Shaping a nanobody against a DUF982 protein

The target is a DUF982 domain-containing protein from the Rhizobium/Agrobacterium group, and the sequence here may be just one domain of it. Its site is mostly helical, mixing hydrophobic and charged side chains, with a few loop residues alongside.

Target sequence: MTDEKPWKRPLTIAIGSVKYVVKSARDAAWLLADKWPVLTGDAFVRALKACAAVMEGKRGGGHARQALIAAARDANLQIEG

Starting nanobody: QVQLVESGGGLVQAGGSLRLSCAVSGRTFDILDLGWFRQAPGKEREFVATIVVIVNLPLYADSVKGRFTISRDTAKNMVFLQMNSLKIEDTALYYCAVRVFSSTTQISNPANYNYWGQGTQVTVSS

Predicted complex (target, then binder):
């Protein structure tokens, strides 16, 4: 079907004063595209690519989760989960 | 430096389908995002769908997810919006838009889109 299956371990990422709960590659893609503090950088682009690959059925959901964690660390964002 | 021409709008019954097209010309290699917005009478322009070009990733507003599909034919410089299961609430002027730069990510914010088409009307009747 699609990439809407929730991750077993959601992430919470703080951007500004808002905490976002990310449950899937789709949630991750939306957070990166709409809320992220930077528009460039290798980790940011790799996270978007990972989300796209998962949503296309080419990779497992953990791939996007791991890439999102890396992008959040690169952007100096607080991560919980 | 980017020109956009929408087509494919019209009158359609609720439950029906319609396919919008957007011809994109000019300096297309700098495009970050290609998408669709819509504006109903008396309402603000709202986000419908976009493609994040670098990763070919489609994103949708919740109100259209599962009913609309955005796609791109890069060889023909075309963007499409396939609209299925149309509702009266989908009645609006639909705009094709591109973002070529931005200081923010806010992909759903129309203020971040640099070039706009003139719009094509979609009217859904009961």
């Amino acid at each position: 079907m699609t990439d809407e299956k929730p991750w077993k371990r959601p992430l919470t990422i703080a951007i500004g004063s808002v905490k976002y709960v990310v449950k899937s590659a789709r949630d991750a893609a939306w957070l990166l595209a709409d809320k992220w503090p930077v528009l460039t950088g290798d980790a940011f682009v790799r996270a978007l690519k990972a989300c796209a690959a998962v949503m296309e059925g080419k990779r497992g959901g953990g791939h996007a989760r791991q890439a999102l964690i890396a992008a959040a660390r690169d952007a100096n964002l607080q991560i919980e989960g | 430096q980017v020109q956009l021409v929408e087509s494919g709008g019209g009158l359609v019954q609720a439950g029906g389908s319609l396919r919008l097209s957007c011809a994109v010309s000019g300096r297309t290699f700098d495009i970050l995002d290609l998408g669709w917005f819509r504006q109903a009478p008396g309402k603000e322009r709202e986000f419908v769908a976009t493609i994040v070009v670098i990763v070919n990733l489609p994103l949708y507003a919740d109100s259209v997810k599962g009913r609309f599909t955005i796609s791109r034919d890069t060889a023909k410089n075309m963007v499409f919006l396939q609209m299925n299961s149309l509702k009266i609430e989908d009645t609006a002027l639909y705009y094709c838009a591109v973002r070529v730069f931005s200081s923010t990510t806010q992909i759903s914010n129309p203020a971040n889109y640099n070039y706009w088409g003139q719009g094509t009307q979609v009217t859904v009747s009961s």

The structures and every shift in binding come from computation, and no experiment has checked them. Numbering runs sequentially along each chain, without an antibody scheme. Each step is compared with the parent, the best design so far. Substituted residues always belong to the binder, and the residues they touch belong to the target.

What happens if we change leucine 59 to lysine in CDR2 and serine 102 to glycine in CDR3? The leucine lies against Trp30, while the serine only grazes Leu39. The result is a better predicted binder and becomes the parent. Lys59 keeps Trp30 and adds a salt bridge to Asp34, and Gly102 makes a backbone-to-backbone hydrogen bond with Leu39. Both could help, but the pose also shifts: the binder's Leu32 gains Leu39, for example, and its framework Phe47 leaves Trp30.

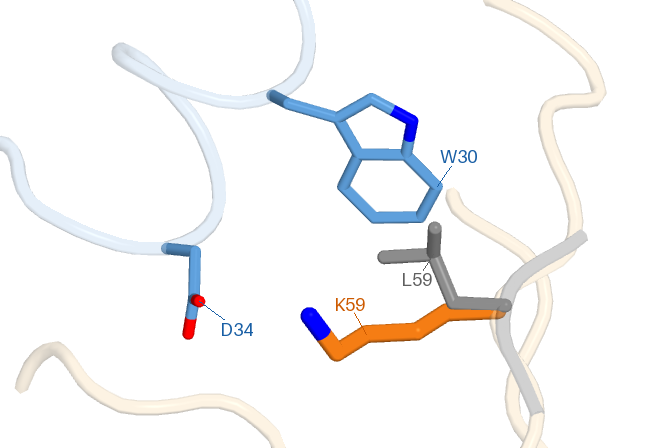
Leucine 59 to lysine beside Trp30 and Asp34, with the old binder laid onto the new pose, the old side chain gray, the new one orange and target residues blue. These views use one predicted model apiece and draw its polar contacts as dashes; the text goes by what most predictions agree on, which may be fewer bonds.

How about isoleucine 54 to valine in CDR2, with isoleucine 107 to phenylalanine in CDR3? Ile54 touches Leu48 and Lys49; Ile107 touches Trp30, Ala33 and Asp34, and its backbone bonds to Asp34. The modelled interaction gets weaker. Val54 keeps its partners, but Phe107 loses Ala33, and the binder's Lys59 loses its salt bridge. The rigid ring may fit this helix face less well.

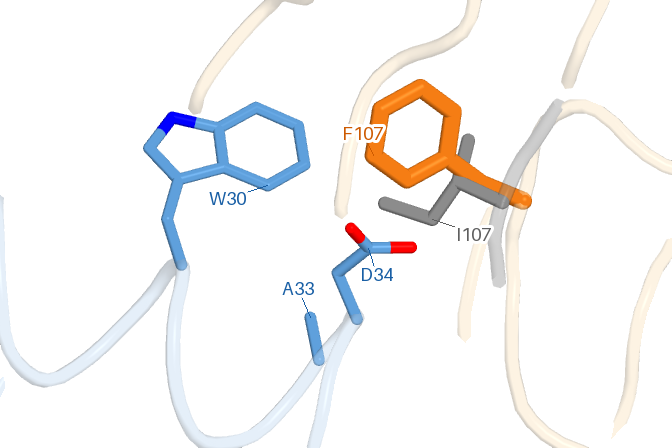
Isoleucine 107 to phenylalanine, with the target's Trp30, Ala33 and Asp34.

Suppose Ile107, on those same partners, changes differently: isoleucine 107 to leucine, with phenylalanine 101 to asparagine, where the CDR3 ring rests on Phe44 and Val45? This comes out far behind in the prediction. No reliable pose emerges, so there are no contacts to read. A small polar group facing a hydrophobic patch is a plausible cause, though Leu107 may contribute.

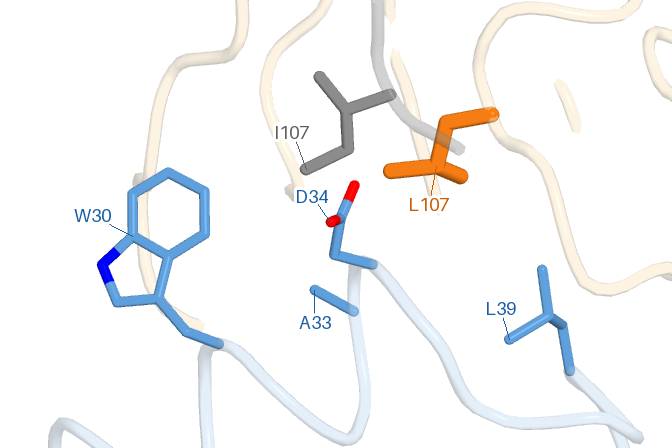
Isoleucine 107 to leucine, with the target's Trp30, Ala33, Asp34 and Leu39.

What do serine 103 to aspartate and threonine 104 to arginine do, at CDR3 positions that merely brush Leu39? The pair is computed to be unfavorable. Asp103 has no stable contact, Arg104 still only skims Leu39, and the binder's Thr105 stops packing against Lys35. Neither charge finds a partner, so they may disturb the loop for no return.

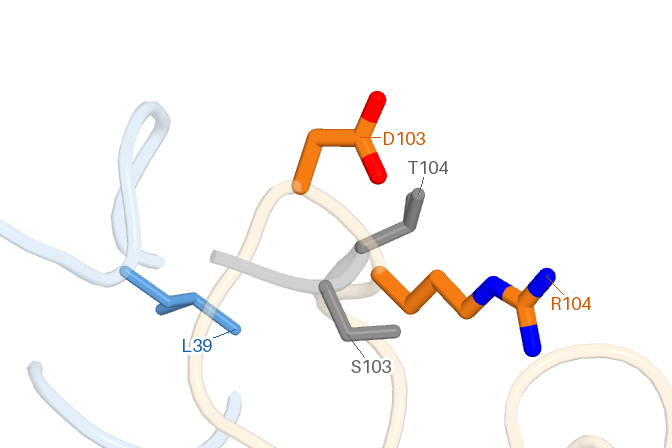
Serine 103 to aspartate and threonine 104 to arginine, near the target's Leu39.

What about valine 52 to leucine in CDR2 and glutamine 106 to glycine in CDR3? The valine touches Trp30 and Ala33, and the glutamine bonds backbone to backbone with Asp34. The modelled interaction gets stronger, and both substitutions are carried forward. Leu52 reaches Ala29 as well, Gly106 keeps the backbone bond, and the binder's Thr105 gains Leu39. Leucine probably fills the space over the small alanines, while glycine may ease the loop's fit.

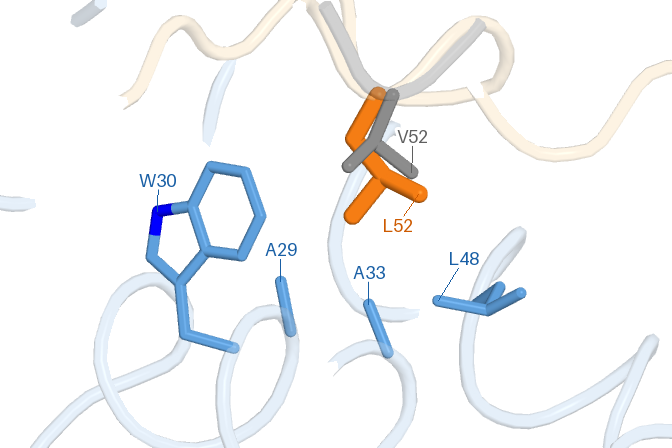
Valine 52 to leucine, with the target's Ala29, Trp30, Ala33 and Leu48.

How do isoleucine 54 to methionine and phenylalanine 101 to tryptophan fare, the first sitting on Leu48 and Lys49, the second on Phe44 and Val45? They give a much poorer predicted binder. Yet Met54 keeps the same partners and Trp101 adds Leu48, so the contacts do not explain the drop.

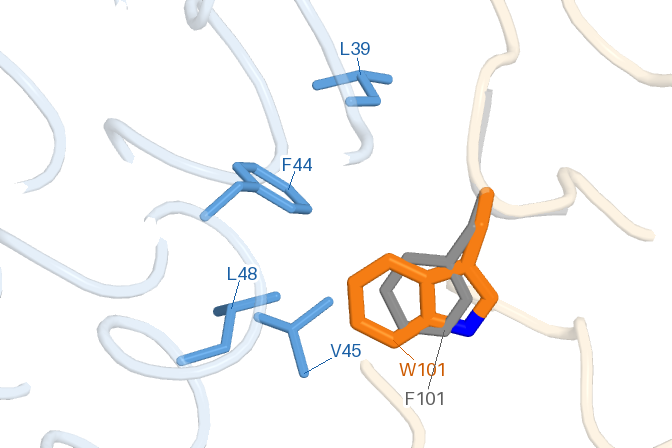
Phenylalanine 101 to tryptophan, with the target's Leu39, Phe44, Val45 and Leu48.

What follows from aspartate 30 to asparagine in CDR1 and leucine 57 to aspartate in CDR2? The binder's Asp30 has no lasting contact, whereas Leu57 touches Met1, Arg26, Trp30 and Met55. This design comes out ahead in the prediction and is the new parent. Asp57 forms a salt bridge with Arg26 and a hydrogen bond with Trp30 while staying against Met55, and the binder's Phe101 gains Leu48. Asn30 still has no steady partner, so charge pairing at 57 is the likelier explanation, though it is not tested alone.

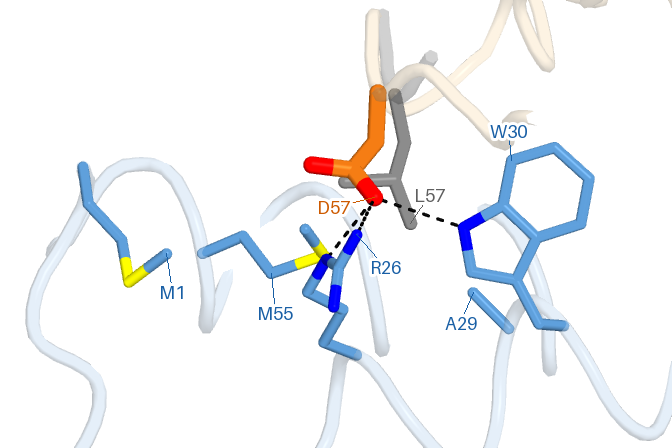
Leucine 57 to aspartate, with the target's Met1, Arg26, Ala29, Trp30 and Met55.

And if we take aspartate 57 to leucine, away from those bonds to Arg26 and Trp30, and add threonine 105 to serine in CDR3? The threonine bonds to the backbone of Asp34, Lys35 and Trp36 and nestles against Lys35, Trp36 and Leu39. The combination is computed to be unfavorable. Leu57 offers only packing, and Ser105 keeps its hydrogen bond to Trp36 alone. Lost polar contacts at either position could account for it.

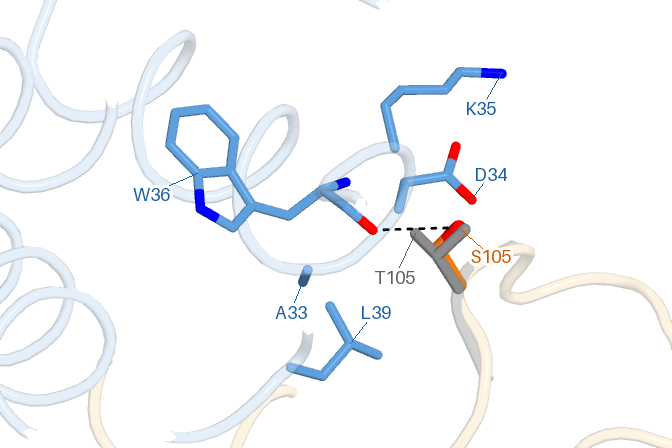
Threonine 105 to serine, with the target's Ala33 through Trp36 and Leu39.

Where do lysine 59 to glycine and serine 103 to valine lead? In this parent the lysine lies along Trp30, without its earlier salt bridge, and the serine grazes Leu39. The modelled interaction gets much weaker. Gly59 hardly reaches Trp30, Val103 gains nothing, and the binder's Leu32 and Phe101 lose Leu39 and Val45, respectively. Uncovering the tryptophan may be costly, and valine may also reshape CDR3.

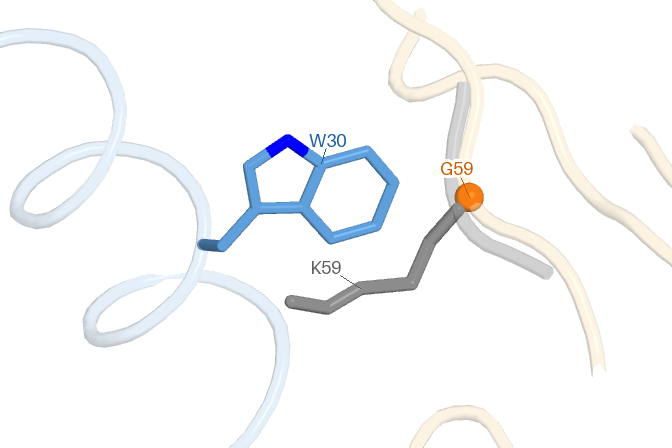
Lysine 59 to glycine, beside the target's Trp30.

What of proline 58 to valine in CDR2, where the backbone bonds to Arg26, together with serine 103 to isoleucine at the edge of Leu39? The design falls behind in the prediction. Val58 keeps the bond, and Ile103 only skims Pro37, Val38 and Leu39. The binder's Leu32 and Phe101 lose the same contacts as with Val103, hinting that a branched hydrophobic residue at 103 unsettles its surroundings.

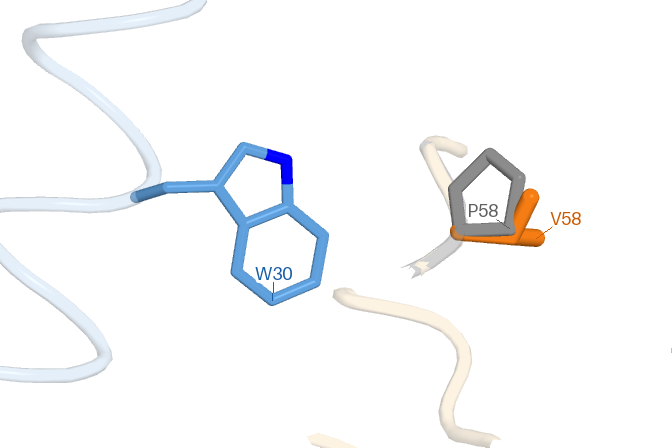
Proline 58 to valine, near the target's Trp30.

Now pair glycine 102 to serine with threonine 105 to serine: what happens where the glycine bonds to the Leu39 backbone and the threonine to that of Asp34 through Trp36? We get a poorer predicted binder. Ser102 loses its bond, and Ser105 again bonds only to Trp36. Glycine may permit the close backbone approach, and threonine's methyl may help position its hydroxyl.

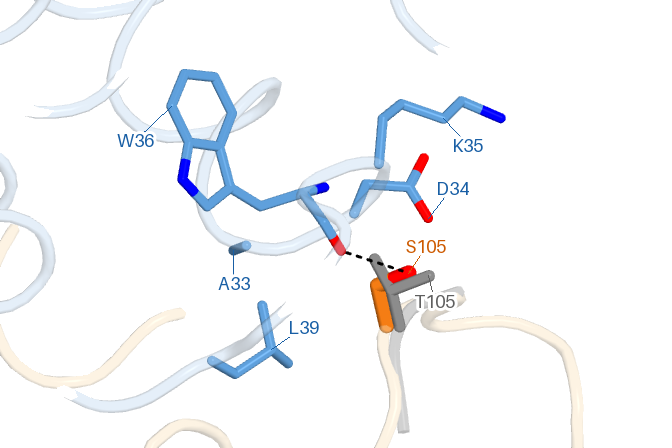
Threonine 105 to serine, beside the target's Asp34, Lys35, Trp36 and Leu39.

What comes of valine 55 to tryptophan and proline 58 to tyrosine, both in CDR2? The valine sits among Ala29, Cys51, Ala52 and Met55, and the proline's backbone bonds to Arg26. The change is computed to be strongly unfavorable. Trp55 leaves Ala52 and spreads to Glu4, Ala25, Arg26 and Val54, while Tyr58 loses the backbone bond. Although the binder's Lys59 regains its salt bridge, the bulky rings probably push CDR2 out of a snug fit.

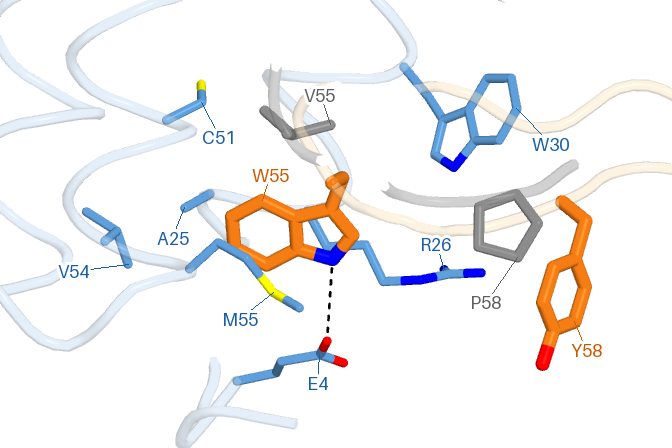
Valine 55 to tryptophan and proline 58 to tyrosine, with target residues including Arg26, Trp30, Cys51 and Met55.

How does the design respond to isoleucine 51 to leucine in CDR2 and phenylalanine 101 to valine? Ile51 just brushes Trp30, while Phe101 covers Phe44, Val45 and Leu48. The modelled interaction weakens. Leu51 has no steady contact, and Val101 only grazes Leu39, Thr40 and Val45. Valine seems too short to cover the hydrophobic patch.

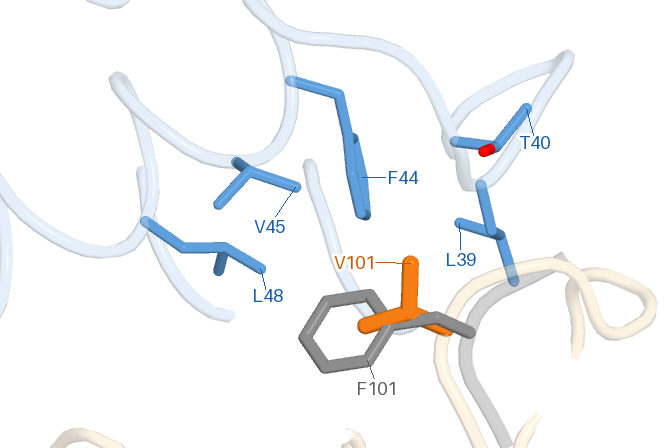
Phenylalanine 101 to valine, with the target's Leu39, Thr40, Phe44, Val45 and Leu48.

What if phenylalanine 101 to tryptophan, on that same patch, comes with serine 103 to glycine beside Leu39? Predicted binding is about unchanged, and the parent stays. Trp101 covers the same residues, and Gly103 remains marginal. Tryptophan therefore seems tolerable here, which casts suspicion on Met54 in the earlier pairing, although the parent differed then.

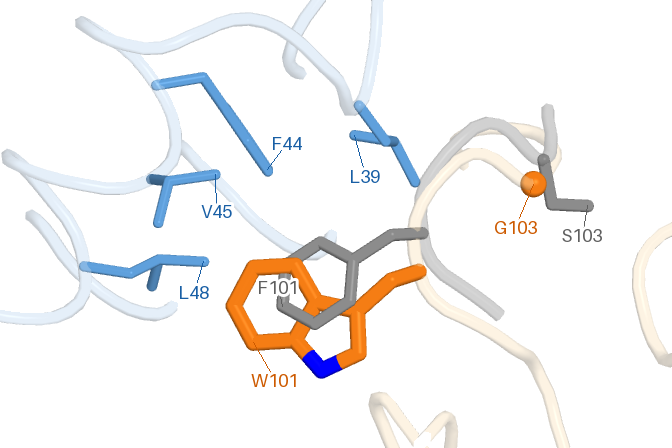
Phenylalanine 101 to tryptophan and serine 103 to glycine, with the target's Leu39, Phe44, Val45 and Leu48.

What do threonine 50 to glycine in CDR2 and threonine 105 to asparagine bring? Thr50 rests on Trp30, and Thr105 bonds to the backbone from Asp34 to Trp36. The pair comes out behind in the prediction. Gly50 scarcely touches Trp30, and Asn105 keeps its packing but loses the bond to Asp34. Either loss could matter.

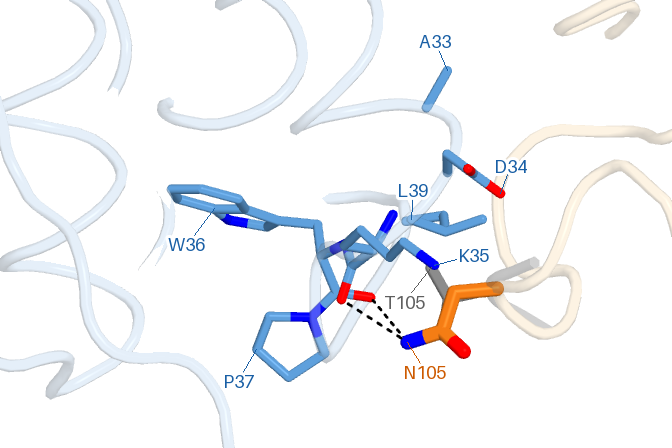
Threonine 105 to asparagine, with the target's Ala33 through Pro37 and Leu39.

And proline 58 to glycine with serine 103 to threonine, where the proline's backbone holds Arg26 and the serine skims Leu39? The prediction is roughly level, so the parent is retained. Gly58 preserves the bond and Thr103 stays peripheral, though the binder's Phe101 loses Leu48. A backbone bond apparently does not need the proline ring.

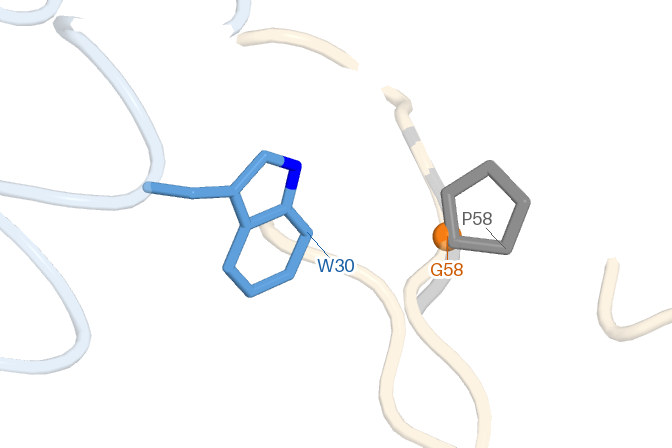
Proline 58 to glycine, near the target's Trp30.

What happens with phenylalanine 101 to tyrosine, over Phe44, Val45 and Leu48, plus serine 103 to threonine next to Leu39? The modelled interaction holds about steady, leaving the parent in place. Tyr101 keeps the whole patch, and Thr103 again only brushes Leu39. The aromatic ring appears to do the work, with no evident gain from a hydroxyl.

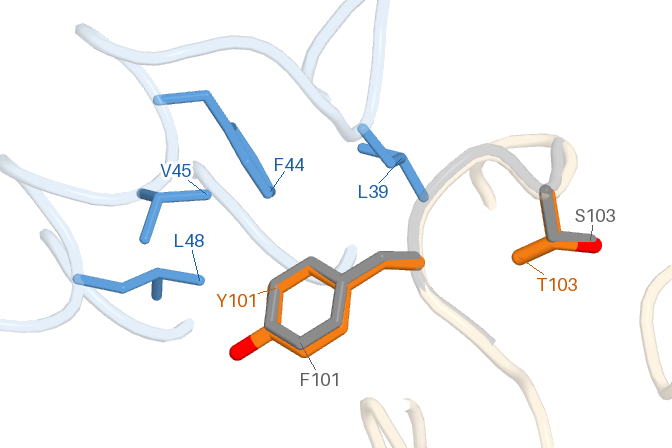
Phenylalanine 101 to tyrosine and serine 103 to threonine, with the target's Leu39, Phe44, Val45 and Leu48.

How about aspartate 57 to glutamate and threonine 105 to methionine? The aspartate bonds to Arg26 and Trp30, and the threonine to the backbone of Asp34 through Trp36. This is a far poorer predicted binder. Glu57 keeps the salt bridge but loses the Trp30 hydrogen bond, and Met105 loses its backbone bonds along with Leu39. Methionine has no hydroxyl to offer, which probably matters, though glutamate's extra length may too.

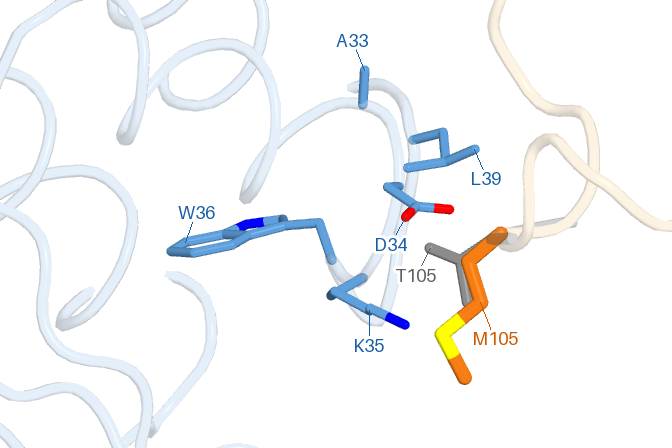
Threonine 105 to methionine, with the target's Ala33 through Trp36 and Leu39.

The best design overall carries Asn30, Leu52, Asp57, Lys59, Gly102 and Gly106. It is a far better predicted binder than the starting nanobody, and its interface is modelled with confidence.

Final nanobody: QVQLVESGGGLVQAGGSLRLSCAVSGRTFNILDLGWFRQAPGKEREFVATILVIVNDPKYADSVKGRFTISRDTAKNMVFLQMNSLKIEDTALYYCAVRVFGSTTGISNPANYNYWGQGTQVTVSS

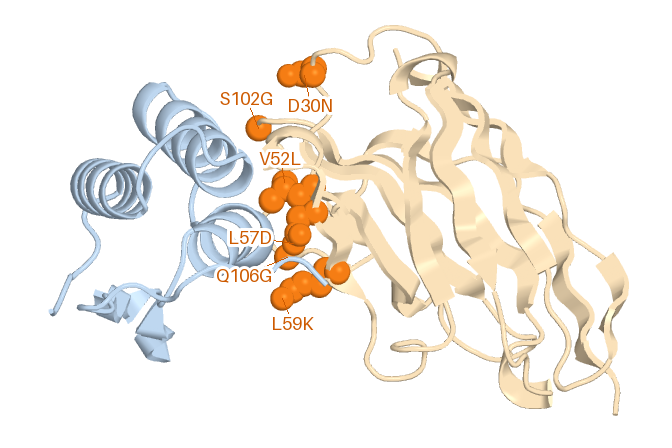
The whole final complex, with the target pale blue, the binder pale orange and side chains that differ from the start as orange spheres.

So what does this target want from a binder? Because substitutions come in pairs, single-position preferences remain inferences. In CDR2, the predictions favor aliphatic side chains of moderate size: Leu52 over the target's Ala29, Trp30 and Ala33, Ile54 on its Leu48 and Lys49, and Val55 by its Cys51 and Met55. They favor a short acid at 57 facing the target's Arg26, with the binder's Thr50, Lys59 and Ile107 surrounding the target's Trp30.

In CDR3, the predictions favor an aromatic ring at 101 over the target's Phe44, Val45 and Leu48, glycines at 102 and 106 for backbone bonds to its Leu39 and Asp34, and threonine at 105 against its backbone from Asp34 to Trp36. They weigh against large rings at binder positions 55 and 58, small side chains at 101, charged or branched hydrophobic residues at 103, replacing Thr105, and stripping away the side chains that cover the target's Trp30.